Researcher: The target is small ribosomal subunit protein uS8 from an Elusimicrobiota bacterium, with this sequence: MDTISDMLTRIRNAVQAKKEVVEIPSSRMKKEIARVLKEEGYIANFKIFEDGKAGTLKILLRYTREKEPAITRIERVSKPSRRIYRSYQEADGGAQELGTVILSTSKGIVTSRQAKTLKVGGEILAKVW

The starting binder is a nanobody: QVQLVESGGGLVQAGGSLRLSCAASRRSRVFNKMAWFRQAPGKEREFVAKISWFSDITTYGDSVKGRFTISRDNAEYLVYLQMDSLKPEDTAVYYCAALYGYPLSPSGGNEIYWGQGTQVTVSS

How does it sit?

Modeller: All structures and outcomes here are computed, not measured, and numbering runs sequentially along each chain. In CDR1, binder V30 touches target E68, N32 touches T72, and K33 hydrogen-bonds to Y42. In CDR2, binder K50 hydrogen-bonds to the backbone of target E97 and G99, F54 lies against T64, P69 and A70, I57 meets E40, and T59 meets R113. CDR3 places L99 on target W129, Y102 on E68, P103 on T72, and I112 on A95 and L98. From the framework, F37 touches target G94 and D62 forms a salt bridge with K116.

Researcher: Call the best design so far the template, and compare each candidate with it. What does L99→N in the binder's CDR3 do?

Modeller: The modelled interface is essentially unchanged, so the template stays. Leucine rests on target W129, whereas asparagine touches target L98. The position apparently tolerates a neutral polar side chain.

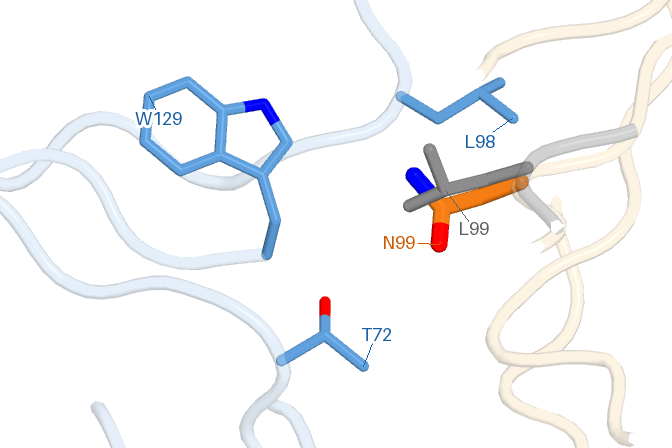
L99→N near target T72, L98 and W129, with the old side chain gray, the new one orange and target residues blue. Dashes in these pictures mark polar contacts in a single prediction; the description keeps to bonds found in a majority of the models.

Researcher: What about S55→A + G101→L, in CDR2 and CDR3?

Modeller: The prediction holds level, and neither is kept. Binder S55 only grazes target E40 and G41, and alanine makes no lasting contact. Leucine at 101 settles against target T72, which glycine merely brushes, but the pair brings no net benefit.

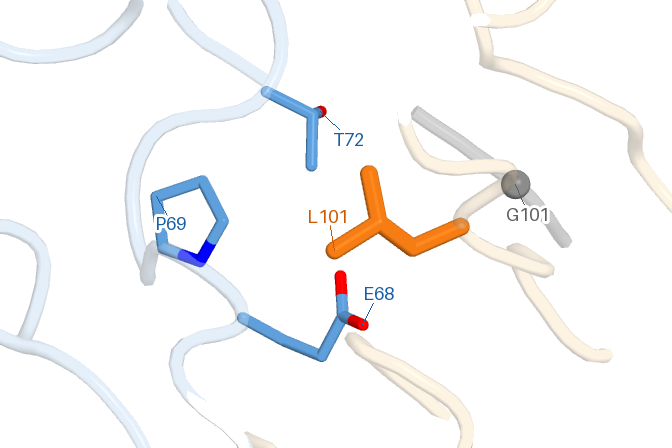
G101→L beside target E68, P69 and T72.

Researcher: And P103→D in CDR3?

Modeller: The modelled interface deteriorates. Proline rests against target T72, while the aspartate candidate has no reliable placement. Losing the ring probably costs both nonpolar contact and loop rigidity.

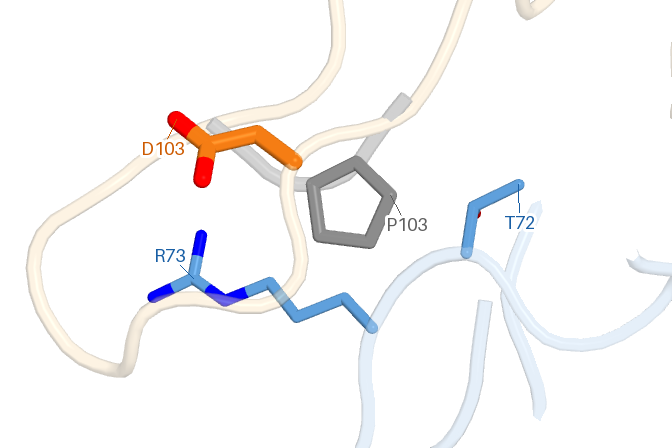
P103→D beside target T72 and R73.

Researcher: How does Y102→V + P103→E fare?

Modeller: It also makes the modelled interface deteriorate. The template has tyrosine on target E68 and proline on T72, but this candidate cannot be positioned with confidence. Another acid replacing the proline may be enough to explain that, though valine's share is unknown.

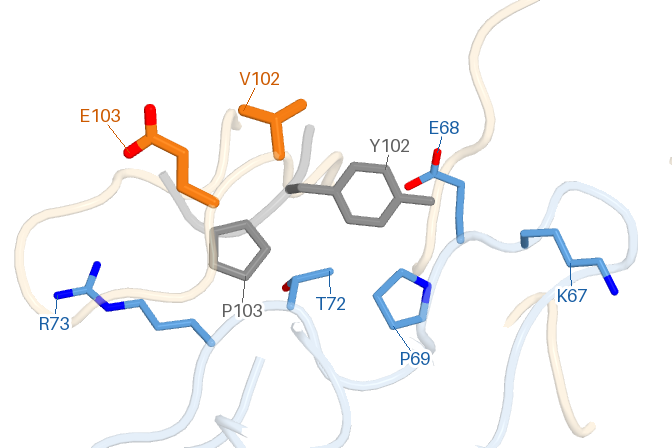
Y102→V + P103→E near target E68, P69, T72 and R73.

Researcher: What happens with V30→L + I57→V, in CDR1 and CDR2?

Modeller: The modelled interface improves greatly, and this becomes the template. Both positions keep their partners, the longer leucine on target E68 and the shorter valine on target E40. Binder R29 gains contact with target E68, and F37 with E97, while binder K33 loses its hydrogen bond to Y42 and F54 leaves T64. The resized side chains may let the nanobody seat better, but neither can be credited alone.

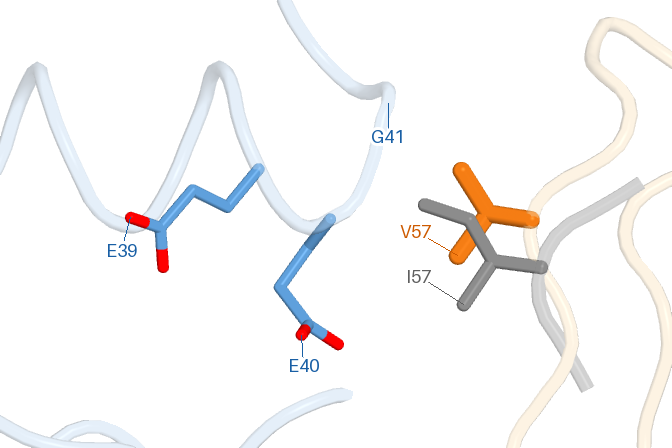
I57→V beside target E39, E40 and G41.

Researcher: Next is V57→I + L99→D.

Modeller: The modelled interface deteriorates sharply. Valine on target E40 and leucine on target W129 give way to a complex with no dependable pose. The starting design accommodates isoleucine at 57, and asparagine at 99, so I suspect aspartate's charge beside the tryptophan. Undoing the valine may also contribute.

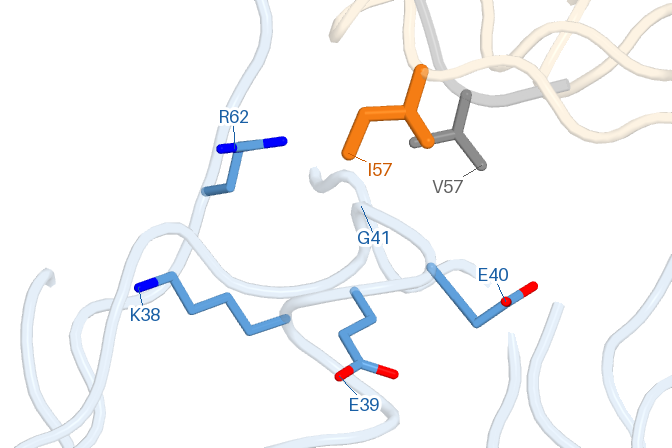
V57→I near target E39, E40, G41 and R62.

Researcher: What does N110→P do in CDR3?

Modeller: Here the modelled interface deteriorates. Asparagine hydrogen-bonds to target T72; proline has no donor for such a bond and leans on target R73 and W129 instead. Binder R29 loses its salt bridge with target E68, and P103 leaves T72. Some contacts return, including binder K33's hydrogen bond to Y42, but apparently they do not compensate.

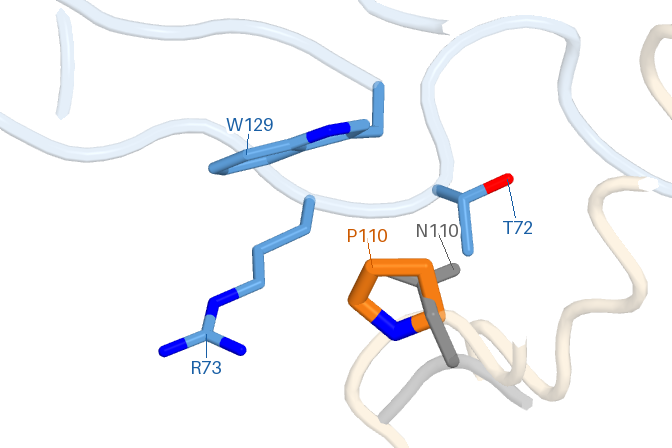
N110→P beside target T72, R73 and W129.

Researcher: And F54→Q + S107→D, in CDR2 and CDR3?

Modeller: There is a large deterioration in the modelled interface, with no trustworthy pose. Phenylalanine covers target G41, Y42 and A70, a patch that may suit polar glutamine poorly. Binder S107 has no persistent contact, but an acid there could still disturb its loop.

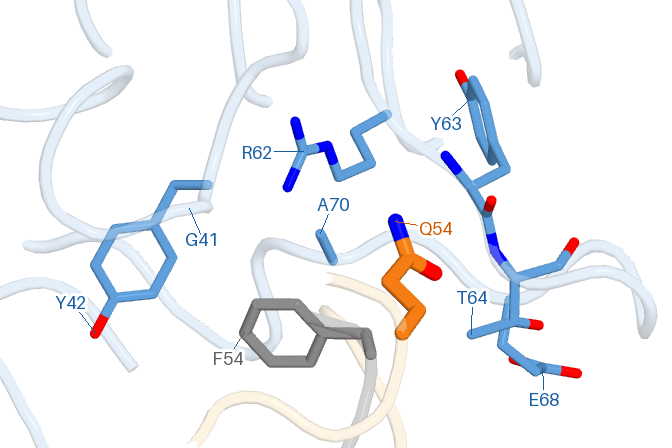
F54→Q near target G41, Y42, R62, T64 and A70.

Researcher: How about F54→V + Y102→A?

Modeller: The modelled interface improves, giving a new template. Valine keeps phenylalanine's contact with target A70 but exchanges G41 and Y42 for R62 and T64. Neither residue at binder position 102 touches the target consistently. Binder P103 loses target P69 and T72, and I112 loses A95. A compact nonpolar group may fit better at 54, although removing the tyrosine could matter too.

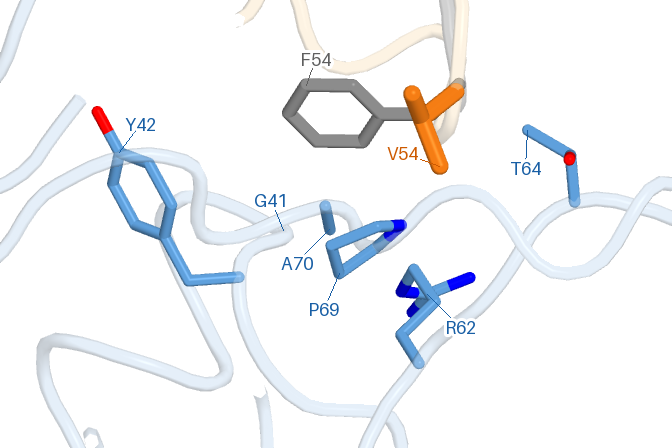
F54→V among target G41, Y42, R62, T64 and A70.

Researcher: What follows from N32→G + L99→E, in CDR1 and CDR3?

Modeller: The modelled interface deteriorates severely, and the placement becomes uncertain. Asparagine only skims target P69, A70 and T72, while leucine lies on W129. A second acid at 99 strengthens the suspicion about charge, but glycine might also loosen CDR1.

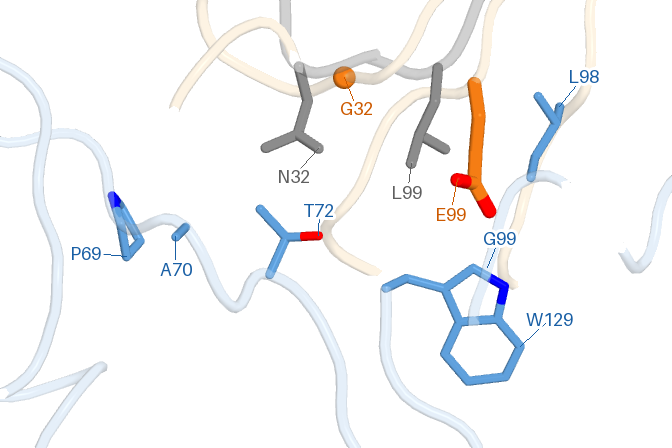
N32→G + L99→E near target A70, T72, L98 and W129.

Researcher: Consider V54→L + S55→N in CDR2.

Modeller: That pair makes the modelled interface deteriorate greatly, leaving no credible pose. In the template, valine sits against target R62, T64 and A70, and serine now fits against G41 and R62. Both replacements are larger, so crowding is plausible. Still, earlier templates hold phenylalanine at 54, so bulk there is not a sufficient explanation.

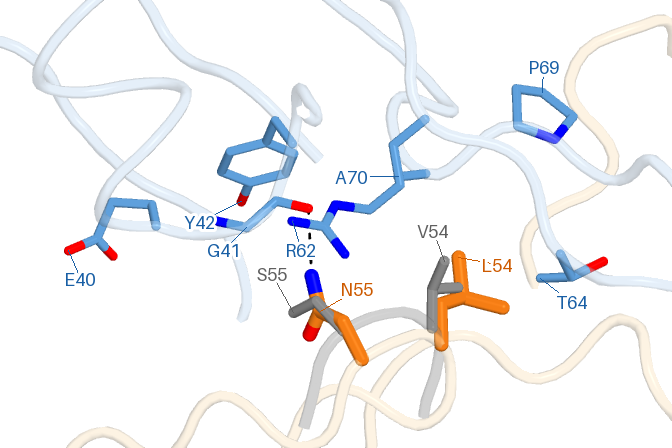
V54→L + S55→N near target G41, R62, T64 and A70.

Researcher: And A35→Y, at the end of CDR1?

Modeller: The modelled interface deteriorates steeply. Alanine just reaches target L98, and with tyrosine no convincing arrangement emerges. There is probably too little room for an aromatic ring.

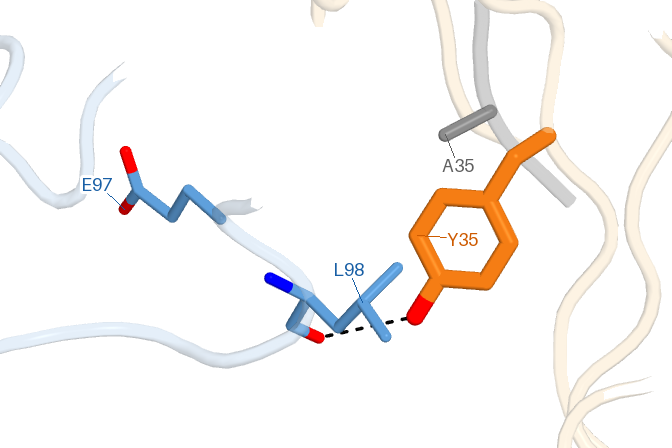
A35→Y beside target E97 and L98.

Researcher: What about S55→T alone?

Modeller: Again the modelled interface deteriorates heavily. Serine nestles against target G41 and R62, whereas the threonine candidate has no secure pose. Threonine keeps the hydroxyl but adds a methyl branch, which suggests tight space or a backbone shape that disfavors branching. That fits alanine being tolerated earlier and the asparagine pair faring badly.

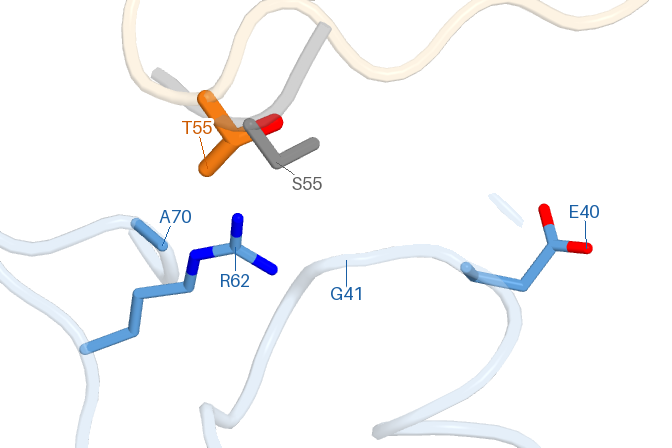
S55→T near target E40, G41, R62 and A70.

Researcher: How does V54→Q + T59→N in CDR2 compare?

Modeller: It brings a major deterioration of the modelled interface. Glutamine keeps target T64 and A70 but loses R62. Position 59 trades contact with target R113 for a hydrogen bond to E40. Binder N32 gains a hydrogen bond to target T72, but K33 leaves Y42 and framework R45 loses its bonding to the G93 backbone. The new polar contacts seem a poor exchange, though either substitution could be responsible.

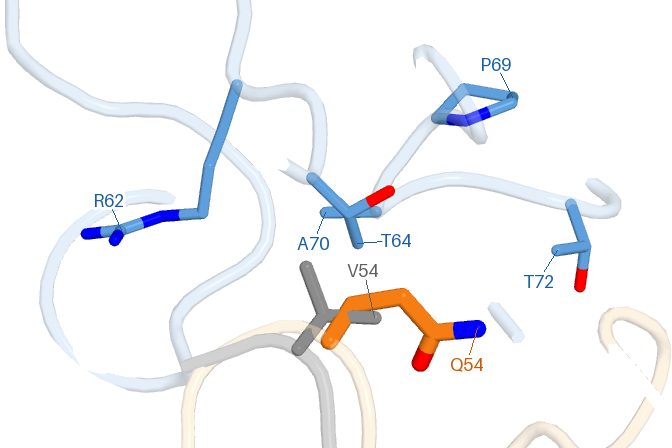
V54→Q near target R62, T64 and A70.

Researcher: And K33→I + G108→S, in CDR1 and CDR3?

Modeller: The modelled interface deteriorates by a wide margin. Lysine lies along target Y42, while the shorter isoleucine contacts L98 instead. Glycine and serine alike only graze target R73. Binder N32 again bonds to target T72, but F37 shifts from G93 and E97 to A95, and R45 loses its backbone hydrogen bond with G93. As with the previous candidate, the framework's hold appears disturbed.

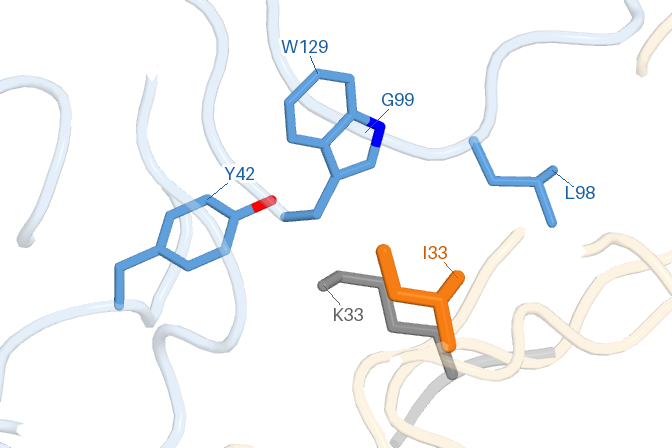
K33→I near target Y42, L98 and W129.

Researcher: What does P106→G do in CDR3?

Modeller: The modelled interface improves, and the substitution joins the template. Neither residue makes sustained contact with the target, but binder I112 regains target A95. Glycine may let the loop relax, although the contacts alone do not establish why it helps.

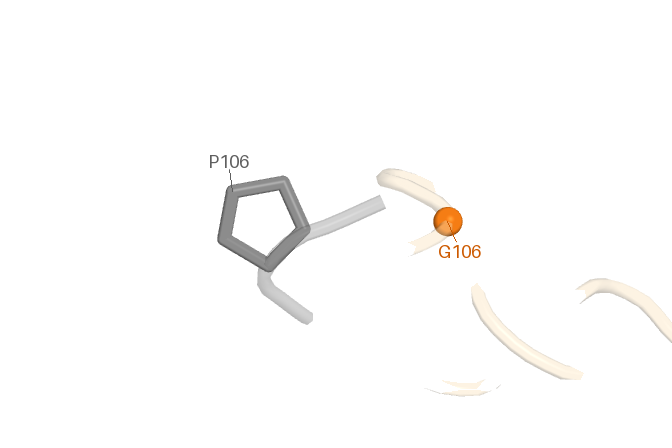
P106→G with the old binder laid onto the new pose and no target residue close enough to draw.

Researcher: Which design is best overall?

Modeller: The one carrying V30→L + F54→V + I57→V + Y102→A + P106→G. Its modelled interface is confidently placed and greatly improved over the start. Its sequence is: QVQLVESGGGLVQAGGSLRLSCAASRRSRLFNKMAWFRQAPGKEREFVAKISWVSDVTTYGDSVKGRFTISRDNAEYLVYLQMDSLKPEDTAVYYCAALYGAPLSGSGGNEIYWGQGTQVTVSS

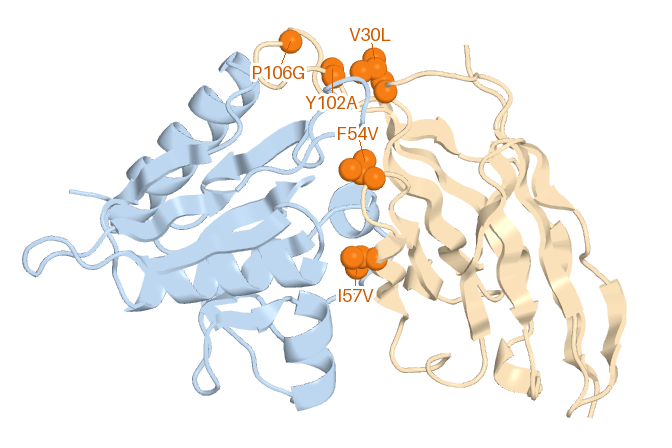
The whole final complex, with the target pale blue, the binder pale orange and side chains that differ from the start as orange spheres.

Researcher: So what does this target want from a binder?

Modeller: The predictions favor a snug fit around target D92 to G99. Binder R45 and F47 make backbone hydrogen bonds with target G93 and D92, and K50 donates to the backbone of E97 and G99. Small A35 and A97 meet target L98, while hydrophobic F37, I112 and W114 cover the surrounding stretch.

In CDR2, they favor compact side chains: V54 against target R62, T64 and A70, S55 against G41, V57 on E40, and T59 on R113. In CDR1, positively charged R29 pairs with target E68, leucine sits alongside at 30, and long K33 reaches target Y42. CDR3 suits an uncharged residue at 99 near target W129, a hydrogen-bonding N110 for T72, and glycine at 106.

The predictions argue against bulk at binder position 35, branching at 55, an acid at 103 and proline at 110. Acids at 99 and glutamine at 54 also look unfavorable, though they appear only in paired substitutions. New contacts seem to offer little when they come at the cost of the framework's hold on the target.